# Mutating a minibinder against an isochorismatase family protein

The target is an isochorismatase family protein from Pseudomonadota.

Target sequence: MQPETAPIGGEPVIPKQTNSAFIGTDLEQKLRNNGLDALVVAGVITNNSVEATVRMAGNLGFQVWLVADGCFTFARTDWNGSARSAEDVHAMSLANLDGEYCTVVTADALLSALG

Starting binder sequence: MSLKEKIKKNPKKYKKMLKIVKKIAKKLKKLNKKGKIALAFQSPLPDDFPFDELFDEDDFSNFEIIVDEDGASVILYKPN

Structure prediction before any mutation:
């Protein structure tokens, strides 16, 4: 059977229905079964899918490294109506997560720490 | 505007992020042969996403791709 439009690599594709990579998936079980105690997280966007996954991973007891320069987001109007740049939105999301759910690192700091 | 469309309008940021993810994936593949650290990458997948640079064909058991209906994806890379 030829796949009609399978993505590159496509076989290990897991659908999810929420911003969290853990909800409605077997991700936690796969990590545990493979002895993966720690997770490096990157992606788009910082304050939605990335943040949701980081919060869940932290709550589930994984060691989480969130790569600050491996994530980005977009500008938003905040709840009070003030314009916030993409950089402001990004920085606040990192600040809310760091030390509570993860350790925020730059890619260079992470790569150095891994030796 | 959808996330994929926003990303298409920010190609430099996305490419910078992918360079970083690639560096990390390569490092984890080299160093963590006993398999303690996974990489989770959440992003819609553009047409030119570098699967072949992040994953060897012989290593398909070492990564996961998580896709949701709004286009966000998570790619896990775990060393053996």
């Amino acid at each position: 059977m030829q796949p009609e439009t399978a993505p590159i690599g496509g076989e290990p594709v897991i659908p999810k229905q929420t911003n969290s990579a853990f909800i409605g998936t077997d991700l936690e079980q796969k990590l545990r079964n493979n002895g993966l105690d720690a997770l490096v997280v990157a992606g788009v966007i910082t304050n939605n899918s990335v943040e949701a996954t980081v919060r869940m991973a932290g709550n589930l007891g994984f060691q989480v490294w969130l790569v600050a320069d491996g994530c980005f987001t977009f500008a938003r109007t905040d709840w009070n109506g003030s314009a916030r740049s993409a950089e402001d939105v990004h920085a606040m999301s990192l600040a809310n997560l760091d030390g509570e759910y993860c350790t925020v690192v730059t890619a260079d700091a992470l790569l150095s720490a891994l030796g | 505007m959808s996330l994929k469309e926003k990303i298409k309008k920010n190609p430099k940021k996305y490419k910078k992020m992918l360079k970083i993810v690639k560096k990390i994936a390569k490092k984890l593949k080299k160093l963590n042969k006993k398999g303690k650290i996974a990489l989770a990458f959440q992003s819609p997948l553009p047409d030119d996403f570098p699967f072949d640079e992040l994953f060897d064909e012989d290593d398909f058991s070492n990564f996961e791709i998580i896709v949701d209906e709004d286009g966000a994806s998570v790619i896990l890379y775990k060393p053996n």

All structures and binding changes described here come from computational prediction rather than laboratory measurement.

## Val67Phe

Val67, in the binder's second strand, rests against target Val13 and forms backbone hydrogen bonds with target Ile14 and Lys16. Replacing it with phenylalanine is predicted to leave binding about the same.

The ring still meets target Val13, and the backbone bond to Lys16 persists while that to Ile14 is lost. The extra bulk finds no new partner, which may be why it brings no benefit. The starting design remains the parent sequence.

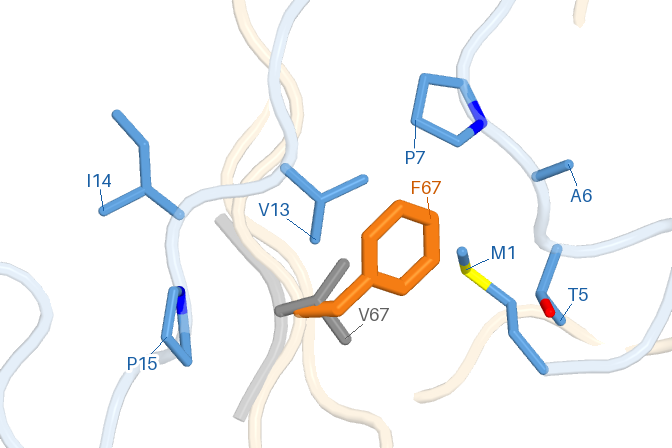
Val67Phe near target Val13, Ile14 and Pro15, with the old side chain in gray, the new one in orange and target residues in blue. In every panel, a dashed line is a polar contact in that particular model; the text follows the consensus of the predictions, so the two can differ.

## Leu28Phe + Gly35Ile + Ala38Lys + Gln42Glu

Binder Leu28 grazes target Leu114, and binder Gly35 grazes target Gly35 and Leu36. In the binder's first strand, Ala38 and Gln42 both pair with the target's backbone. Ala38 also touches target Leu36, while Gln42 lies against target Ser49 and hydrogen-bonds to Thr53 and the backbone of Asn19. Together, these mutations are expected to reduce affinity.

The binder shifts position. Phe28 meets target Val40 and Leu114, Lys38 reaches target Leu31, and Ile35 has no lasting contact. Glu42 gains a salt bridge to target Lys16 but loses the bond to Asn19. A carboxylate cannot donate a hydrogen bond as an amide can, a plausible cause, although no mutation is isolated here. The mutant is discarded.

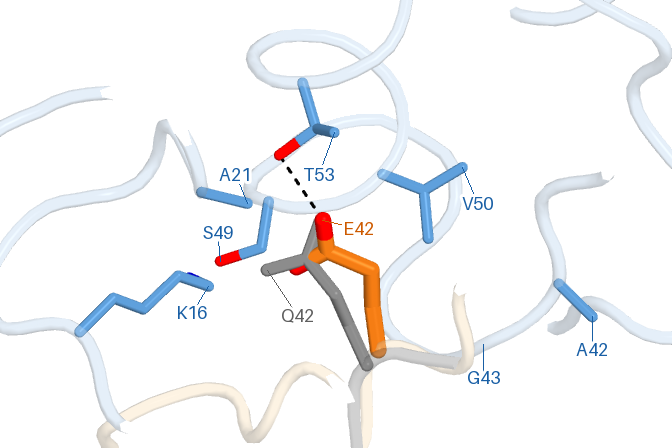
Gln42Glu among target Lys16, Ser49, Val50 and Thr53.

## Ile37Arg + Phe49Leu + Glu64Arg + Ile66Phe

Binder Ile37, in the first strand, touches target Ala38, while the binder's loop residue Phe49 has no persistent contact. In the second strand, Glu64 forms a salt bridge with target Lys30, and Ile66 sits among target Ile14, Lys16, Thr25 and Leu27. This mutant is predicted to diminish binding severely.

The binder settles differently, with Arg37 near target Thr5, Asn34 and Leu36, and Arg64 bonding to the target backbone from Gly9 to Glu11. Phe66 adds target Ala21, and Leu49 stays uninvolved. Binder Ala38 loses its backbone bonds to target Ala38 and Val40, so disrupted strand pairing is a likely explanation. None of the mutations is kept.

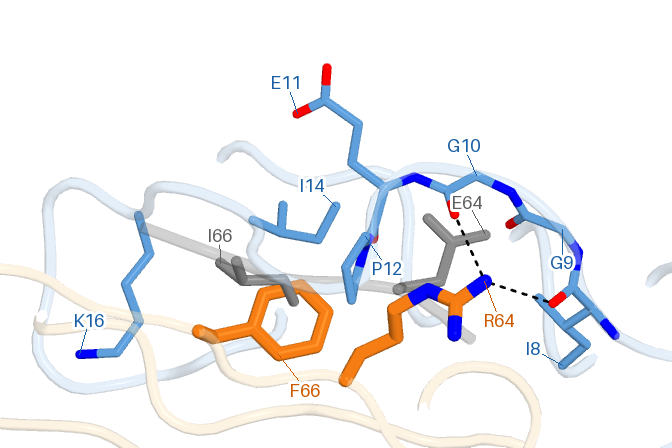
Glu64Arg and Ile66Phe beside target Gly9, Gly10, Glu11, Pro12, Ile14 and Lys16.

## Leu3Phe

Leu3, in the binder's first helix, leans on target Phe74. With phenylalanine here, expected affinity hardly changes.

The ring extends to target Ile45 and Asn48, and binder Ile7 now touches target Val44. The site appears to have room for a larger hydrophobic residue without needing one, and Leu3 stays.

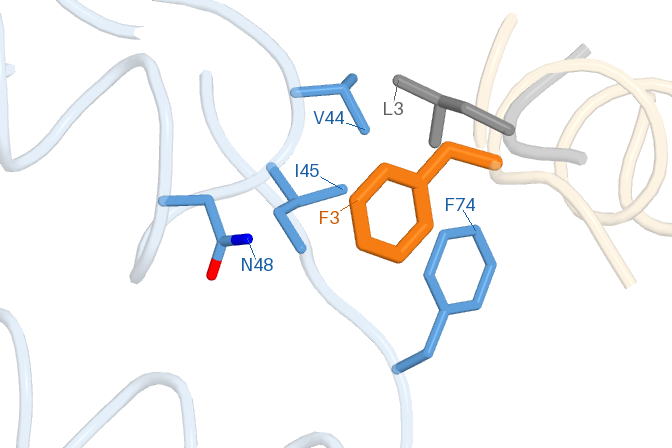
Leu3Phe with target Val44, Ile45, Asn48 and Phe74.

## Tyr14Phe

Tyr14, in the binder's second helix, lies against target Phe72. Removing its hydroxyl group has no appreciable effect on predicted binding.

Phe14 keeps the same aromatic contact, suggesting that the hydroxyl contributes little. The parent sequence is unchanged.

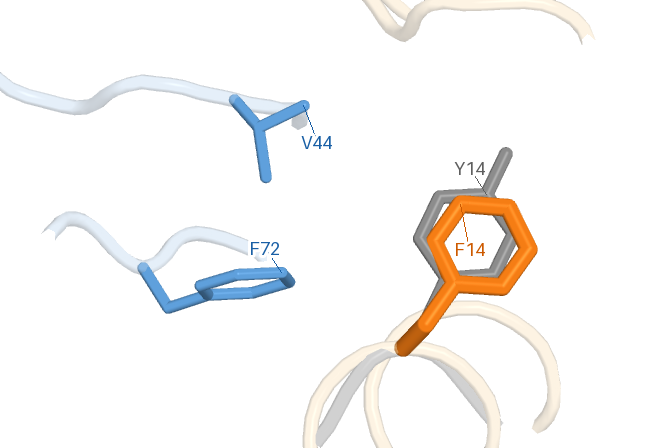
Tyr14Phe next to target Val44 and Phe72.

## Phe63Pro + Glu64Ile + Ile65Val + Glu69Asp

In the binder's second strand, Phe63 has no stable target contact, Glu64 pairs with target Lys30, and Ile65 makes a backbone bond to target Ile14. Glu69, in the following loop, brushes target Lys16 and Gln17. The combined mutant is expected to bind about as well as the parent sequence.

Ile64 gives up the salt bridge, and Val65 exchanges the backbone bond for packing against target Pro12 and Val13. Pro63 and Asp69 make only glancing contacts. Either the lost interactions matter little or the changes offset one another. None is carried forward.

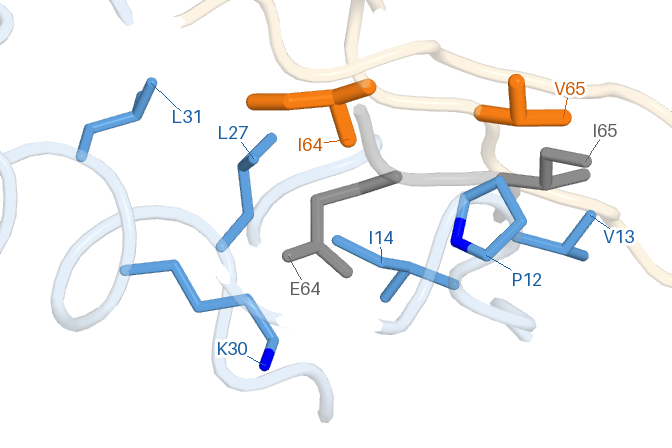
Ile65Val and Glu64Ile near target Pro12, Val13, Ile14 and Lys30.

## Glu64Tyr

This mutation removes the charge with which binder Glu64 engages target Lys30. Predicted affinity holds steady.

Tyr64 still lies against the lysine but cannot form a salt bridge. The ion pair therefore seems dispensable in this setting, as is common where water competes for the charges. The mutation is not adopted.

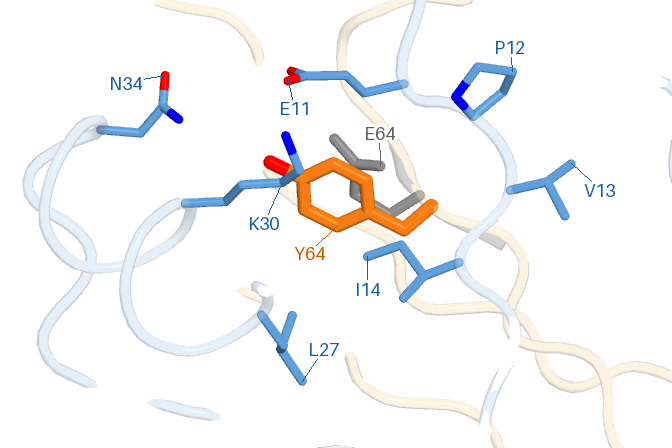
Glu64Tyr with target Ile14, Leu27, Lys30 and Asn34.

## Tyr14Ala

Alanine removes the whole ring that binder Tyr14 places against target Phe72. Binding is predicted to be largely unaffected.

Ala14 scarcely reaches the phenylalanine, while binder Ile7 picks up target Val44. The ring appears unnecessary here, perhaps because nearby packing compensates. The parent sequence retains tyrosine.

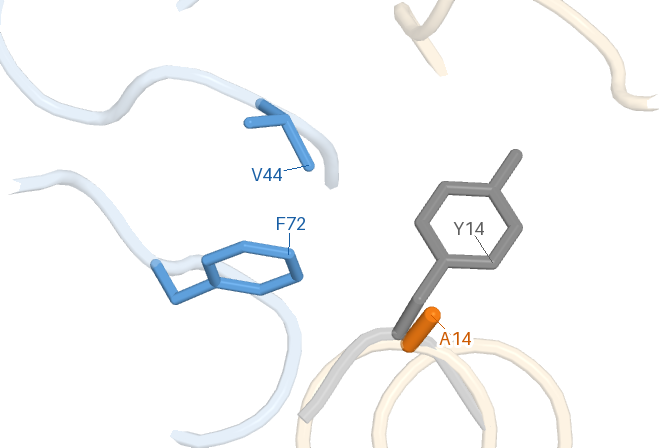
Tyr14Ala beside target Val44 and Phe72.

## Ile37Met

Binder Ile37, which touches target Ala38, becomes a longer, unbranched methionine. Little change in affinity is expected.

Met37 spreads across target Ala38, Val40, Trp65 and Leu114. Its flexible, nonpolar chain suits this patch, but the contacts do not explain why wider coverage brings no gain. Isoleucine stays.

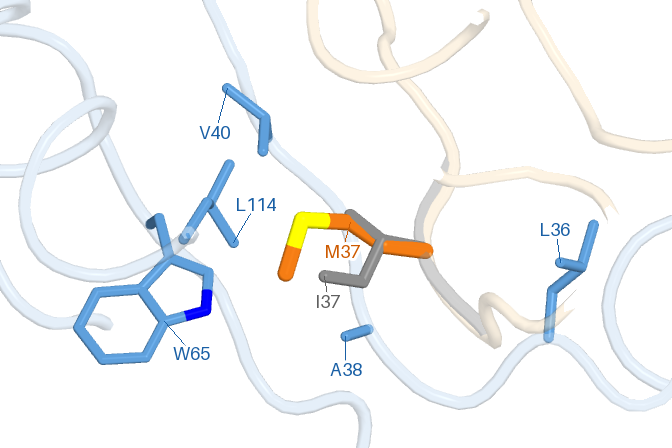
Ile37Met among target Ala38, Val40, Trp65 and Leu114.

## Glu64Leu

Leucine replaces binder Glu64, the salt-bridge partner of target Lys30, with a nonpolar side chain of similar size. The prediction is for essentially unaltered binding.

Like tyrosine, leucine maintains contact with the lysine without pairing charges, reinforcing the inference that this salt bridge is optional. The parent sequence stands.

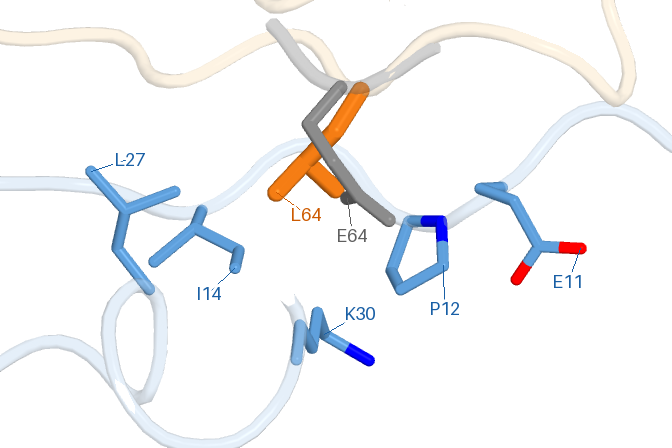
Glu64Leu near target Ile14, Leu27 and Lys30.

## Phe60Thr

Phe60 occupies a binder loop and just reaches target Gly9. Substituting the small, polar threonine leaves expected affinity about where it was.

Thr60 makes no consistent contact with the target, but there was probably little to lose. The mutation is set aside.

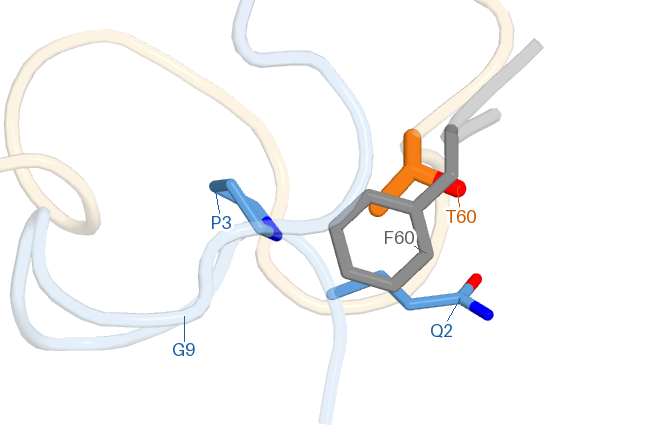
Phe60Thr with target Gln2, Pro3 and Gly9.

## Asp68Gln

Asp68, at the end of the binder's second strand, lies against target Lys16 and forms a salt bridge with it. Changing it to glutamine is predicted to boost binding.

Gln68 trades the salt bridge for a hydrogen bond to the backbone of target Ser20, and binder Leu76 gains contact with target Lys30. Glutamine is longer than aspartate and can donate hydrogen bonds, which probably makes it a better match for this target loop. This mutant becomes the parent sequence.

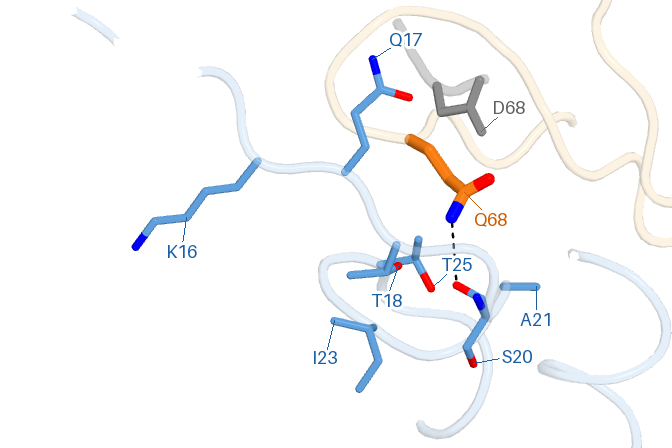
Asp68Gln alongside target Lys16, Gln17, Thr18 and Ser20.

## Ala40Ile + Glu64Asp + Val67Pro + Ser73Thr

Ala40, in the binder's first strand, touches target Leu39 and forms backbone bonds with target Val40 and Ala42. Binder Glu64 pairs with target Lys30. In the current parent sequence, neither Val67 nor the third-strand residue Ser73 has a lasting target contact. This combination is expected to enhance affinity.

Ile40 preserves the strand pairing and additionally reaches target Leu27. Asp64 keeps the salt bridge, while Pro67 and Thr73 remain off the interface. Isoleucine favors strands and offers more hydrophobic surface than alanine, so it may contribute, but its effect cannot be separated from the others. All four mutations join Asp68Gln in the parent sequence.

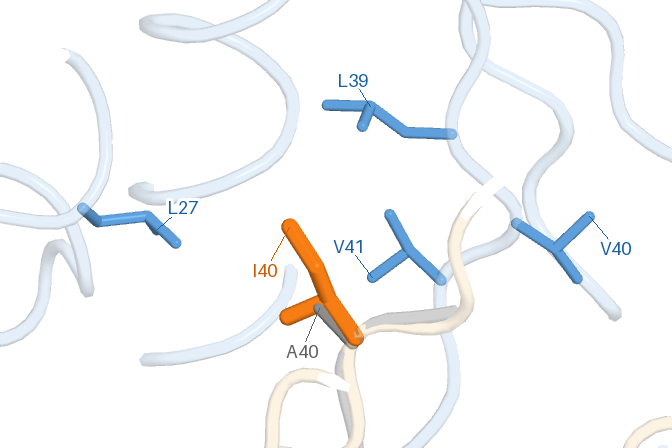
Ala40Ile with target Leu27, Leu39, Val40 and Val41.

## Gly35Ile

Binder Gly35, in the loop before the first strand, now has no regular contact with the target. Isoleucine at this position is predicted to be neutral for binding.

The new side chain only skims target Leu114, probably burying too little surface to matter. The result hints that the earlier mutant containing Gly35Ile suffered from its other mutations, although the parent sequence has since changed. Glycine is retained.

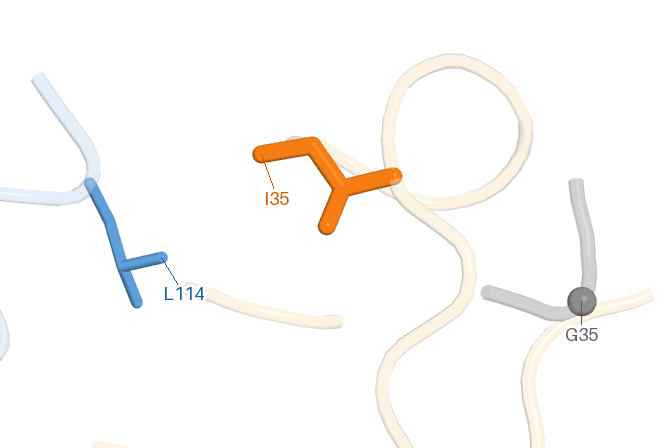
Gly35Ile near target Leu114, with the old binder superimposed on the new pose.

## Asp70Thr

The binder's loop residue Asp70 touches target Gln17 and hydrogen-bonds to the backbone of target Thr18. The threonine mutant has much the same expected affinity.

Thr70 rests against Thr18 without that hydrogen bond, and binder Ile66 gains contact with target Lys30. The new packing may balance the lost bond. Aspartate remains in place.

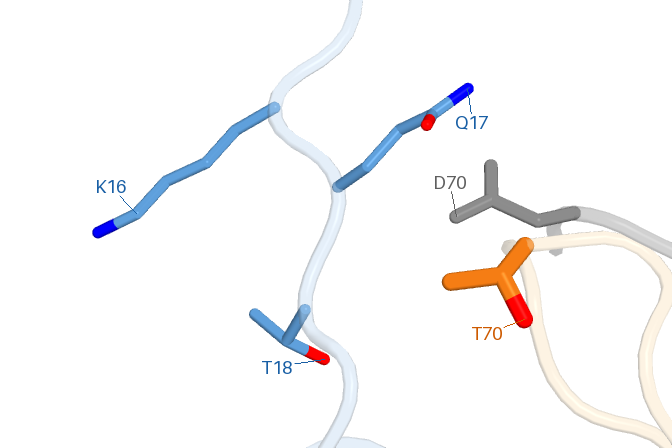
Asp70Thr beside target Lys16, Gln17 and Thr18.

## Tyr14Phe + Ala38Ile + Asp64Asn + Asp70Gly

Binder Tyr14 now touches target Val44 as well as Phe72, and binder Ala38 faces target Leu36 from the paired strand. Asp64 engages target Lys30, while Asp70 meets target Gln17 and Thr18. Mutating all four is expected to reduce affinity sharply.

Ile38 keeps its backbone bonds and contacts target Leu31, Leu36 and Leu39. Phe14 loses target Val44, Asn64 holds target Lys30 by a hydrogen bond, and Gly70 disengages. Binder Val74 also leaves target Ala21. Positions 14, 64 and 70 each tolerated single mutations, so crowding at position 38 or a loop loosened by glycine are reasonable, unproven explanations. The mutant is dropped.

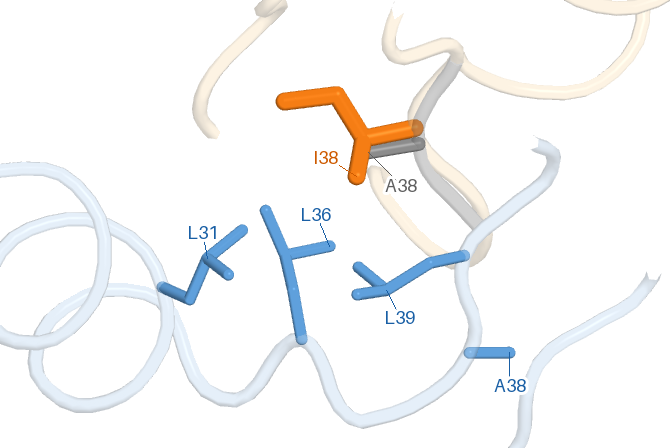
Ala38Ile among target Leu31, Leu36, Ala38 and Leu39.

## Ile40Ser + Gln42Met + Asp47Glu + Pro67Ala

Binder Ile40 contacts target Leu27 and Leu39, and Gln42 hydrogen-bonds to target Asn19 and Thr53. Binder Asp47 and Pro67 have no stable partners on the target. These substitutions together are predicted to diminish binding.

Ser40 no longer reaches target Leu27. Met42 fits against target Ser49, Val50 and Thr53 but lacks the amide's hydrogen bonds. Ala67 touches target Lys16, Glu47 stays free, and binder Gln68 loses its bond to target Ser20. Because positions 40 and 42 keep their backbone pairing, lost side-chain interactions are the likelier cause. The parent sequence is kept.

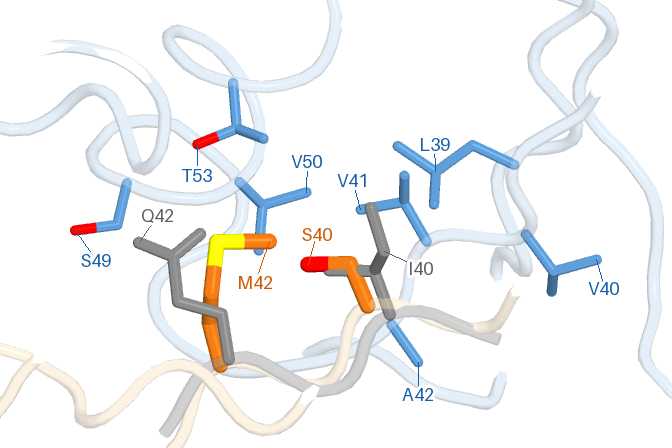
Gln42Met and Ile40Ser with target Leu39, Val40, Ala42, Ser49, Val50 and Thr53.

## Ile37Thr

Binder Ile37, still lying against target Ala38, becomes the smaller and more polar threonine. No real difference in binding is predicted.

Thr37 holds the same contact, and binder Lys36 gains a backbone bond to target Asp37. As with methionine, the strand pairing survives, which may matter more than side-chain size here. The mutation is not carried forward.

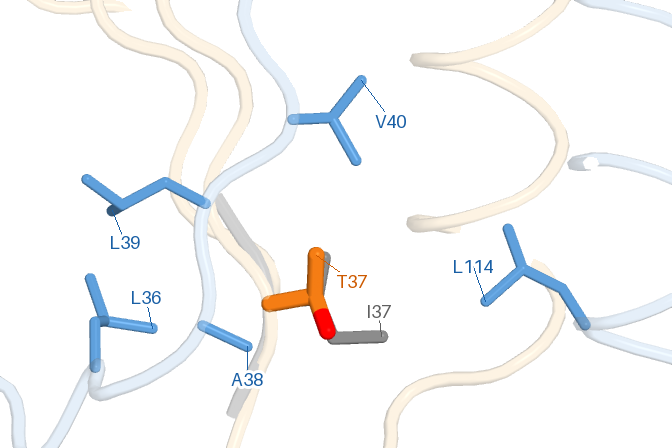
Ile37Thr near target Leu36, Ala38, Val40 and Leu114.

## Asn10Ile + Tyr14Met + Leu28Tyr + Gln42Thr

Binder Asn10, in a loop, and Leu28, in the second helix, lightly touch target Phe74 and Leu114, respectively. Tyr14 covers target Val44 and Phe72, and Gln42 bonds to target Asn19 and Thr53. The mutant is predicted to diminish binding greatly.

Ile10 packs against target Phe72 and Phe74, but Met14 loses target Val44 and Tyr28 finds no lasting partner. Binder Lys27 releases target Leu114 and Gly115. Thr42 keeps its backbone pairing yet seems too short to reproduce glutamine's side-chain bonds. Both this loss and the disturbed helix contacts may contribute, and the mutant is rejected.

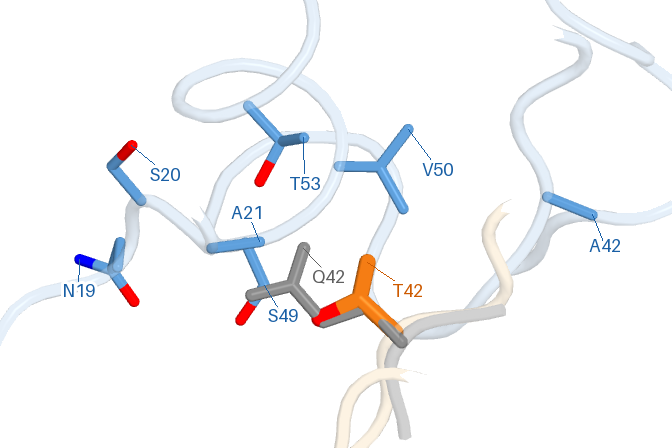
Gln42Thr with target Asn19, Ser49, Val50 and Thr53.

## Ala40Ile + Glu64Asp + Val67Pro + Asp68Gln + Ser73Thr

The best design carries these five mutations, which together are expected to enhance affinity greatly over the starting binder. Its interface is modelled with confidence.

Final binder sequence: MSLKEKIKKNPKKYKKMLKIVKKIAKKLKKLNKKGKIALIFQSPLPDDFPFDELFDEDDFSNFDIIPQEDGATVILYKPN

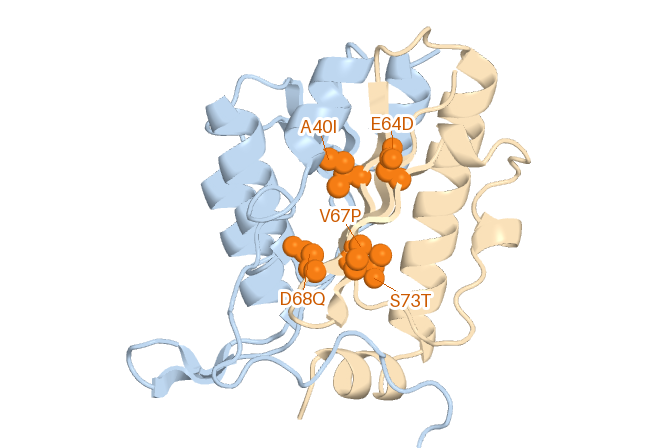
The final complex, with the target in pale blue, the binder in pale orange and side chains that differ from the start as orange spheres.

The predictions favor a binder whose first strand pairs with the target backbone from Ala38 to Val44, through binder positions 38, 40 and 42. Their preferred side chains are a small alanine at 38, a hydrophobic isoleucine at 40 that reaches target Leu27 and Leu39, and a glutamine at 42 that bonds to target Asn19 and Thr53. These preferences all come from combined mutations. The clearest single result is at binder position 68, where a glutamine bonding to the backbone of target Ser20 is favored over an aspartate paired with target Lys16.

Around this strand, the modelled interface is largely hydrophobic. Binder Leu3 and Met17 cover the target loops bearing Val44, Ile45, Phe72 and Phe74. Binder Ile20, Ile24 and Leu31 meet the target helix from Ala107 to Leu114, while binder Ile66 and Leu76 flank target Leu27. Most of these positions were never varied, so their importance is inferred from structure alone.

The predictions argue against combinations that disrupt the first strand's pairing, introduce arginines at binder positions 37 and 64, enlarge Ala38, or replace Gln42 with glutamate, methionine or threonine. Extra hydrophobic contact at binder positions 3 and 37 is tolerated but brings no predicted gain in affinity.